# Mutating a minibinder against an Lrp/AsnC ligand binding domain

The target was an Lrp/AsnC ligand binding domain-containing protein from Candidatus Bathyarchaeota archaeon.

Target sequence: MIFIVFADIEAAREKEAYLSVAEISKLPNVKGVYLTFGGHDFVVIHEAPDLASAVQTAVKIRNIPGVTDTETIICMDIHEVFGS

Starting binder: GGLTVNLSLKLLDDPPPGGRGIKLEVPIPIGPSVDTPEVRRLKREIEQLVKEFNENVDDMTDKEFNEAVERILKKIAEIFRAAQ

This is the structural model for those sequences.
């Protein structure tokens, strides 16, 4: 399953947070890490077998020093909704 | 067009000891073109499933947790199909 984690960073700790984000981008289950310019500061796209496993990744991101909040968007494959 | 479902996971800021420290949120705005009794019923069912998930999540096994999420996702697939 694909999960999208939006994250916010405290401004005073941006350098510390972004160093740790670079390490997150190297994990085999992480599909991408992107800076965002809007309602959040960065996004992590990752894959996990289920939501219980995805919580572990969300907790790792939330525990990055300087991260103040996260929201994980749960994705469904479009063919599971509209496929035969 | 006309139905939006945003299923997301939030991490609690001050979780109870021994709890999972999470909640699900599921806003479902219904546009006028898909506002039918069936779609409204499915929306209420999804909202109730998420409410029950959040009330029980700290007492679930991993198996129960994943099964409860799967029930929610299946119902979300139903409301998208009903809105076609």
């Amino acid at each position: 399953m694909i999960f999208i984690v939006f994250a916010d960073i405290e401004a005073a700790r941006e350098k510390e947070a972004y160093l740790s984000v670079a390490e997150i981008s190297k994990l085999p289950n992480v599909k991408g890490v992107y800076l965002t310019f809007g309602g959040h500061d960065f996004v992590v796209i990752h894959e996990a077998p289920d939501l219980a496993s995805a919580v572990q990744t969300a907790v790792k991101i939330r525990n990055i020093p300087g991260v103040t909040d996260t929201e994980t968007i749960i994705c469904m494959d479009i063919h599971e909704v509209f496929g035969s | 067009g006309g139905l939006t479902v945003n299923l997301s996971l939030k991490l609690l800021d001050d979780p109870p000891p021994g709890g999972r420290g999470i909640k699900l949120e599921v806003p479902i705005p219904i546009g006028p073109s898909v506002d039918t009794p069936e779609v409204r019923r499915l929306k209420r069912e999804i909202e109730q499933l998420v409410k029950e998930f959040n009330e029980n999540v700290d007492d679930m096994t991993d198996k129960e947790f994943n099964e409860a999420v799967e029930r929610i996702l299946k119902k979300i697939a139903e409301i998208f199909r009903a809105a076609q």

All structures and outcomes here were computed by prediction, and none was measured in an experiment.

1. A77S+R81H scored level with the starting design, which remained the incumbent. In the binder's second helix, Ser77 only grazed target Val81, where alanine had packed. His81 kept arginine's hydrogen bond to the Val81 backbone and added contact with target Phe82, perhaps offsetting that loss.

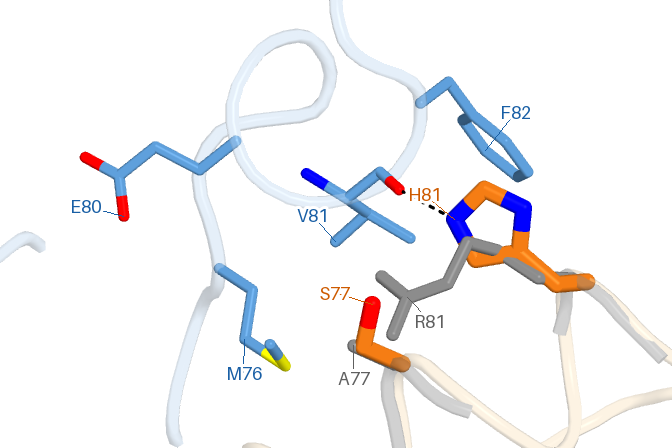
A77S+R81H beside target Met76, Glu80, Val81 and Phe82, with old side chains gray, new ones orange and target residues blue. Here and below, any dashes link polar atoms that lie close in one sampled model; the text follows the consensus of the predictions, so the two can differ.

2. S8A+I76E was a predicted loss. On the binder's first strand, removing the Ser8 hydroxyl cost a hydrogen bond to target Glu71. In the second helix, Glu76 gave up isoleucine's faint contact with target Met76. Either mutation could have been responsible.

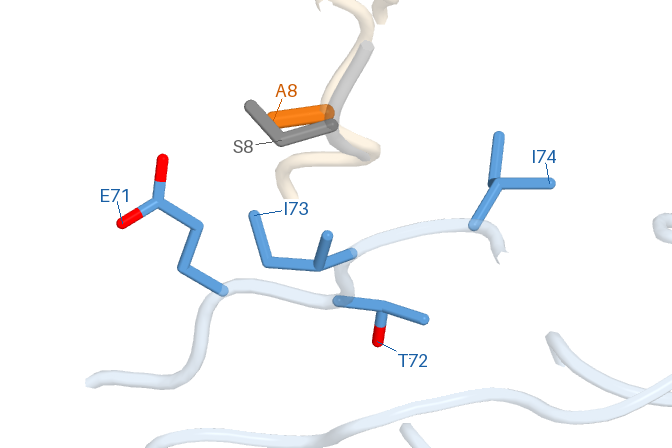
S8A beside target Glu71, Thr72, Ile73 and Ile74.

3. F65M scored above the incumbent and replaced it. Like phenylalanine, this second-helix methionine lay against target Leu51 and Ala52, but binder Leu9, Phe53 and Asp62 now reached target Val55, Leu51 and Ala52, respectively. A flexible hydrophobic chain may have let its neighbors settle closer than a rigid ring allowed.

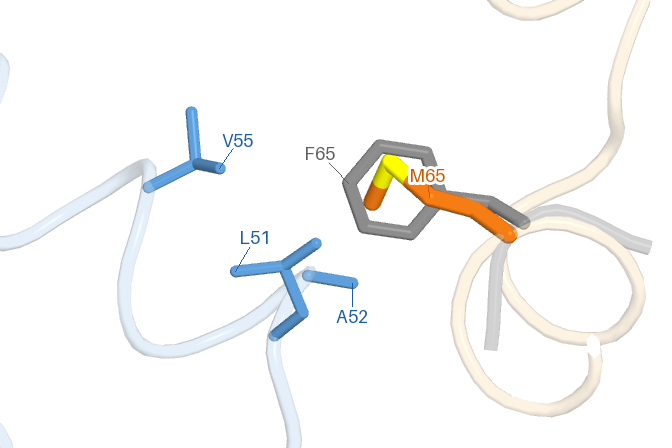
F65M with target Leu51, Ala52 and Val55.

4. D62V made no appreciable predicted difference and was not kept. Aspartate and valine both rested on target Ala52 from the second helix, suggesting that this contact did not depend on charge.

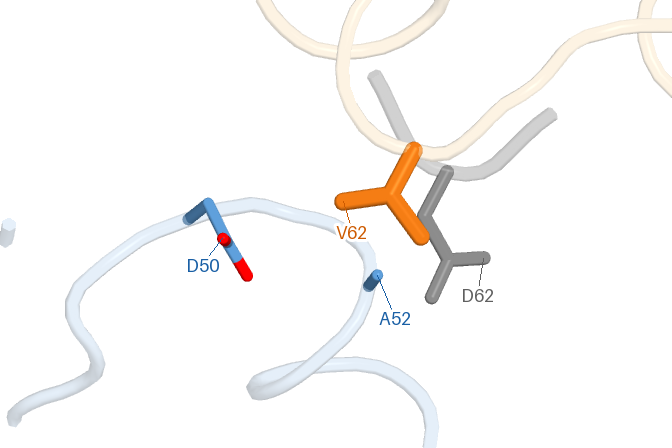
D62V near target Asp50 and Ala52.

5. M65L+N66F was expected to hurt. Binder Asn66 had hydrogen-bonded to target Asp50 and the backbone of Leu51 and Ala52, where a target helix begins. Phenylalanine touched Asp50 but could not make those bonds. Binder Leu65 also lost target Leu51, so both polar and packing losses may have mattered.

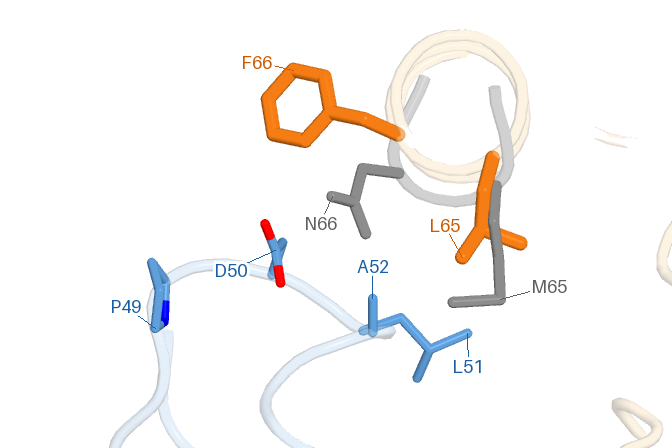
M65L+N66F beside target Pro49, Asp50, Leu51 and Ala52.

6. D35A+V69F gave a predicted gain and became the incumbent. In the second helix, Val69 had reached only target Leu51, whereas phenylalanine spanned target Met1, Leu51 and Ile74. Fuller coverage of this hydrophobic patch was the likely explanation, since binder loop position 35 made no lasting target contact, although neither mutation was tested alone.

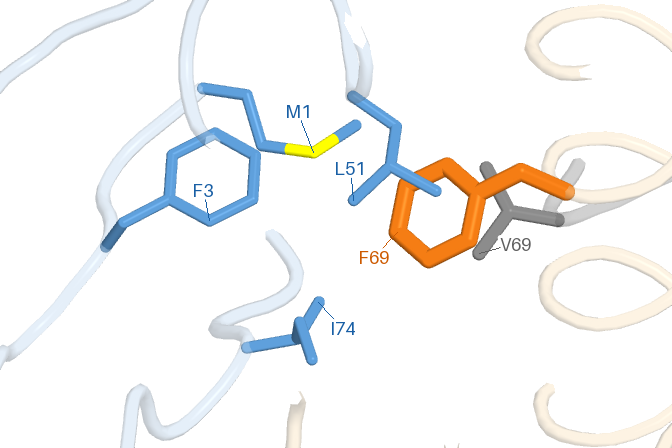
V69F among target Met1, Phe3, Leu51 and Ile74.

7. G1S+I30P scored about the same as the incumbent and was set aside. Neither the binder's N-terminal residue nor position 30, on its third strand, engaged the target steadily before or after mutation.

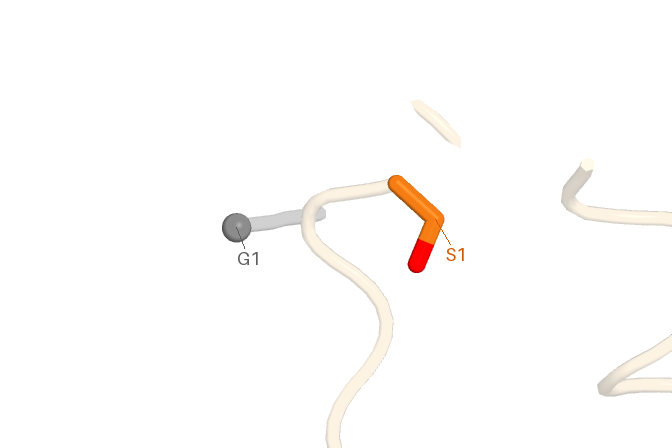
G1S, with the old binder overlaid on the new pose and no target residue near enough to draw.

8. F69V+R81S scored below the incumbent. Restoring valine surrendered target Met1 and Ile74, while Ser81 lost only arginine's glancing contacts with target Glu80 and Val81. This supported, without isolating, the value of a large hydrophobic residue at binder position 69.

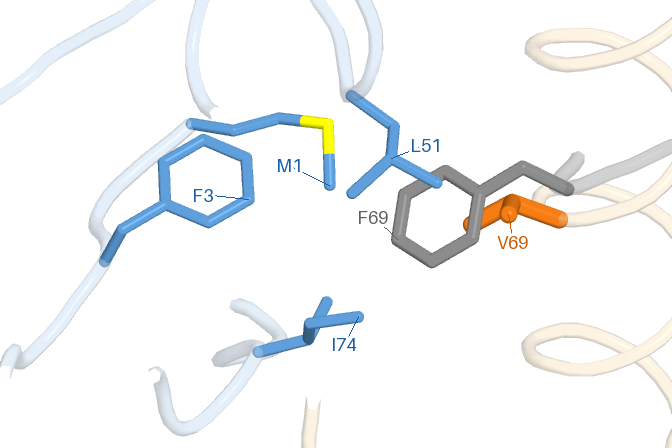
F69V among target Met1, Phe3, Leu51 and Ile74.

9. L9Q+E70Q brought a predicted loss. On the first strand, Gln9 kept the backbone pairing with target Thr72 and even added a hydrogen bond to that residue. Binder position 70, in the second helix, stayed off the interface. Placing an amide beside hydrophobic target Val55 probably cost more than the new bond repaid.

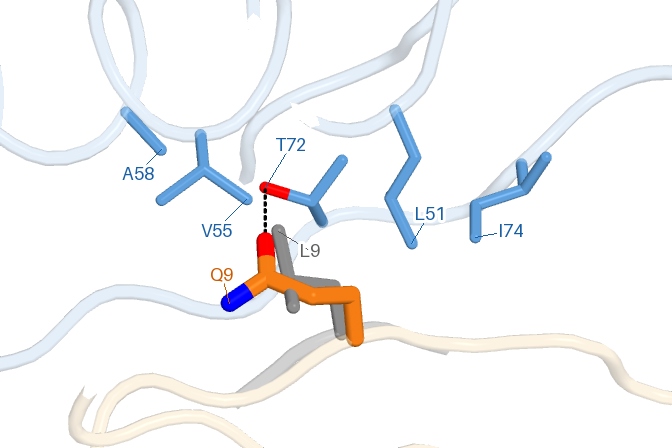
L9Q with target Leu51, Val55, Ala58, Thr72 and Ile74.

10. L9Q+Q84E was also expected to hurt. Here Gln9 retained the backbone bond but lost leucine's packing against target Val55 and Thr72. The binder's terminal residue met target Phe82 as either glutamine or glutamate. Two losses sharing L9Q pointed toward a nonpolar preference at position 9.

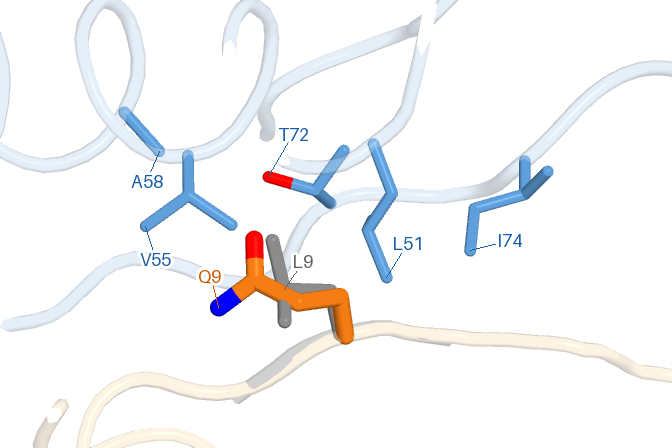
L9Q facing target Leu51, Val55, Ala58, Thr72 and Ile74.

11. F69R+L73M scored far below the incumbent. In the second helix, Arg69 lost target Ile74, and Met73 traded target Met1 for Ile74. The binder shifted on the target, and its Asn66 lost the hydrogen bond to target Asp50. Burying a charge in the hydrophobic patch was a plausible cause, though L73M may have contributed.

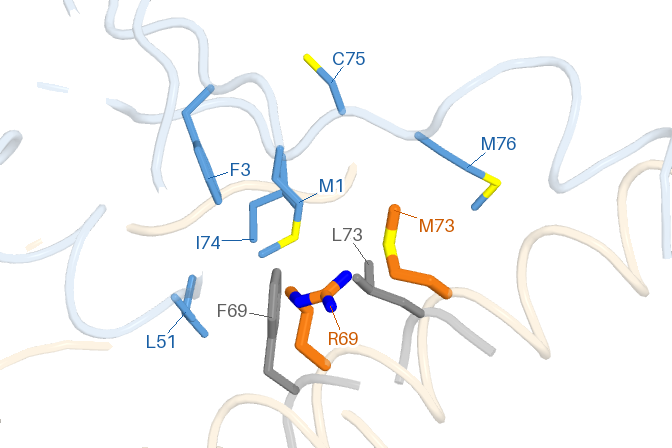
F69R+L73M beside target Met1, Leu51, Ile74 and Met76.

12. L9F+F53Y was a predicted loss. Binder Phe9 touched more of the target than leucine had, adding Leu51, Ala54, Ala58 and Ile74, while Tyr53 in the binder's first helix largely withdrew from target Leu51. The ring at position 9 may have crowded the site, or the new hydroxyl may have suited its nonpolar surroundings poorly.

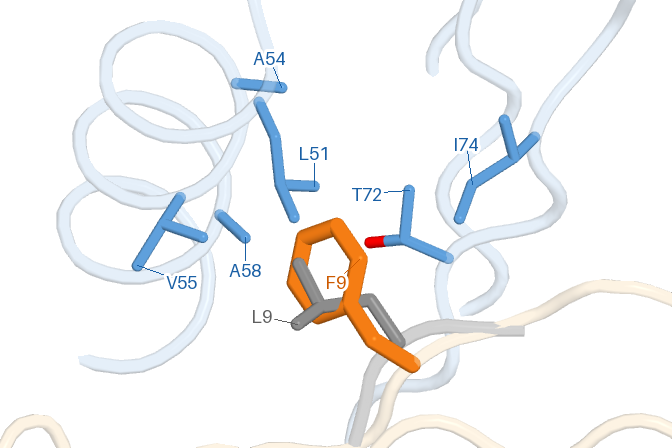
L9F among target Leu51, Ala54, Val55, Ala58, Thr72 and Ile74.

13. S8Y+N66K scored below the incumbent. Binder Tyr8 lay against target Glu71 and Ile73 but lacked serine's hydrogen bond. Lys66, despite its complementary charge, formed no salt bridge with target Asp50 and lost asparagine's hydrogen bonds. As in variant 5, a short amide seemed better matched to the start of the target helix.

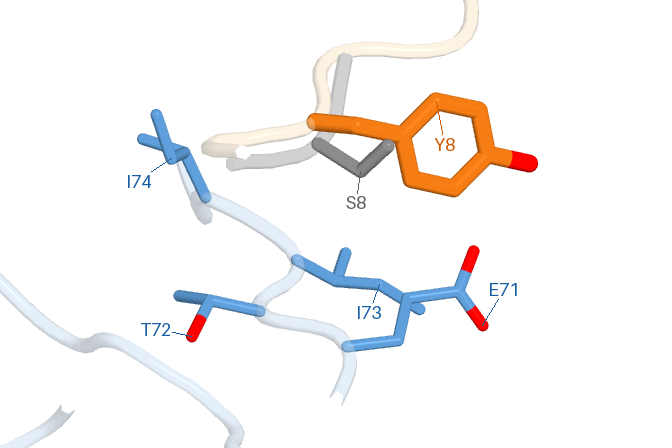
S8Y beside target Glu71, Thr72, Ile73 and Ile74.

14. P29R+F80M was expected to help and became the incumbent. Late in the second helix, Met80 covered target Val81 and Phe82 as phenylalanine had, and binder Arg81 gained packing against Val81. Position 29, on the third strand, had no stable target contact in either form. These small contact changes did not clearly explain the gain.

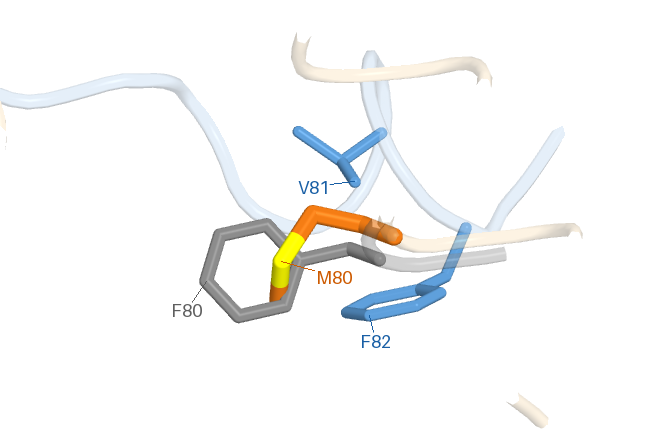
F80M against target Val81 and Phe82.

15. L73I+A77W produced a predicted loss. Binder Ile73 kept target Met76 but lost Met1. Trp77 extended beyond target Val81 to Glu80, while binder Arg81 lost its packing on Val81. Either the branching of isoleucine or the bulk of tryptophan could have disturbed the helix's fit.

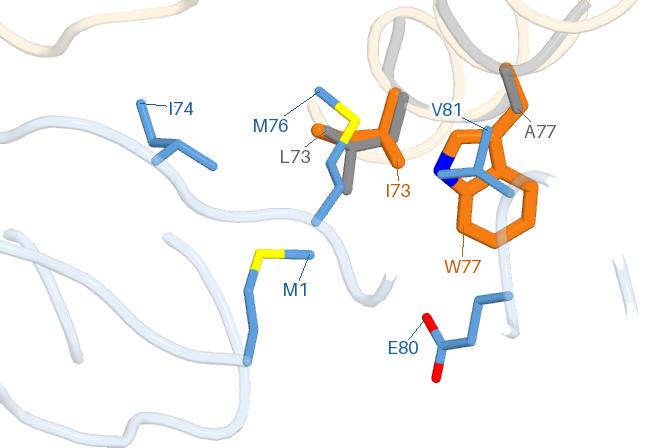
L73I+A77W with target Met1, Ile74, Met76, Glu80 and Val81.

16. M65Y scored below the incumbent. Tyrosine still met target Leu51 and Ala52, but binder Asp62 lost Ala52, and binder Asn66 lost its hydrogen bonds to target Asp50 and the Leu51 backbone. Together with variant 3, this single mutation suggested that a ring here hindered neighboring contacts.

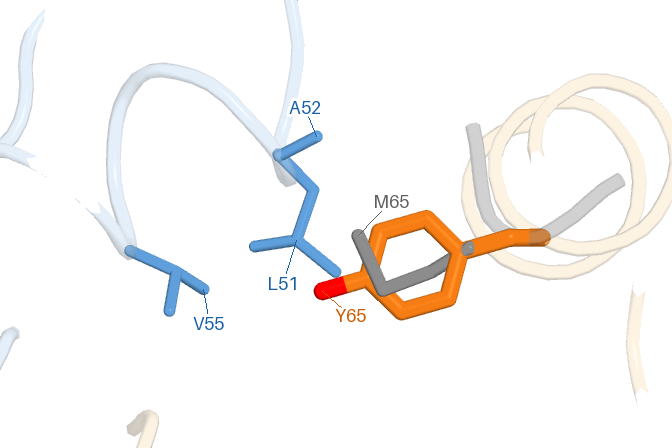
M65Y with target Leu51, Ala52 and Val55.

17. S8R+L73F was predicted to be roughly neutral, and the incumbent stayed. Binder Arg8 formed a salt bridge with target Glu71, and Phe73 added target Cys75 to leucine's contacts. Farther along the helix, binder Ala77 and Met80 lost target Val81 and Phe82, respectively, possibly canceling those additions.

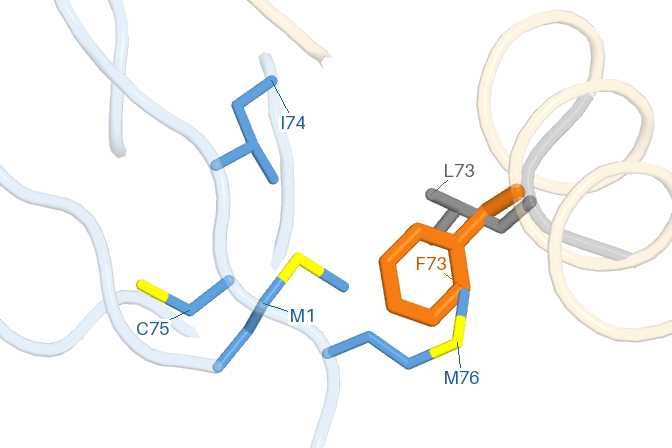
L73F beside target Met1, Ile74, Cys75 and Met76.

18. F53E+L73P was expected to hurt. Binder Glu53 scarcely reached target Leu51, where phenylalanine had packed, and Pro73 kept target Met76 but lost Met1. Charge beside a hydrophobic surface and proline within a helix were both plausible liabilities.

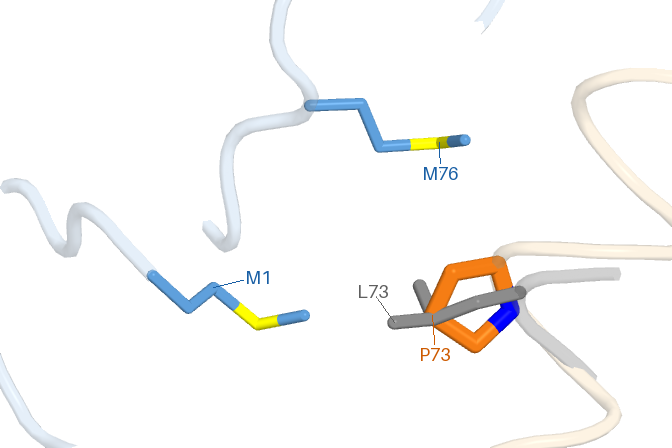
L73P near target Met1 and Met76.

The best design was variant 14, which carried P29R+D35A+F65M+V69F+F80M and scored far above the start.

Final binder: GGLTVNLSLKLLDDPPPGGRGIKLEVPIRIGPSVATPEVRRLKREIEQLVKEFNENVDDMTDKEMNEAFERILKKIAEIMRAAQ

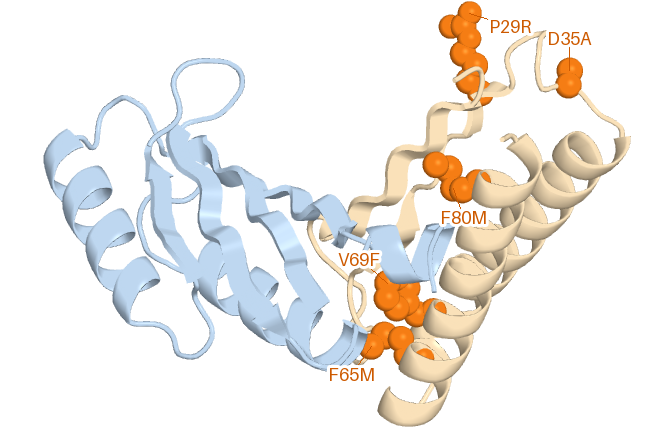
The final complex, with the target pale blue, the binder pale orange and side chains that differ from the start as orange spheres.

The predictions favored a binder that paired its first strand with target Thr72 and Ile74, through the backbones of Leu9 and Leu7, and laid its second helix across the adjoining hydrophobic surface. Around target Leu51, they favored flexible methionine at binder position 65, phenylalanine at 69 and hydrogen-bonding asparagine at 66, supported by nonpolar Leu9 and Phe53. Binder Leu73 covered target Met1 and Met76, while small Ala77 met target Val81 and Met80 spanned Val81 and Phe82.

They disfavored aromatic rings at binder position 65, the preference best established by single mutations. Paired mutations also argued against charge at 53 or 69, glutamine or phenylalanine at 9, replacing Asn66, proline or isoleucine at 73, and tryptophan at 77. Added contacts alone did not ensure a predicted gain, and the favored side chains generally left their neighbors' packing and hydrogen bonds intact.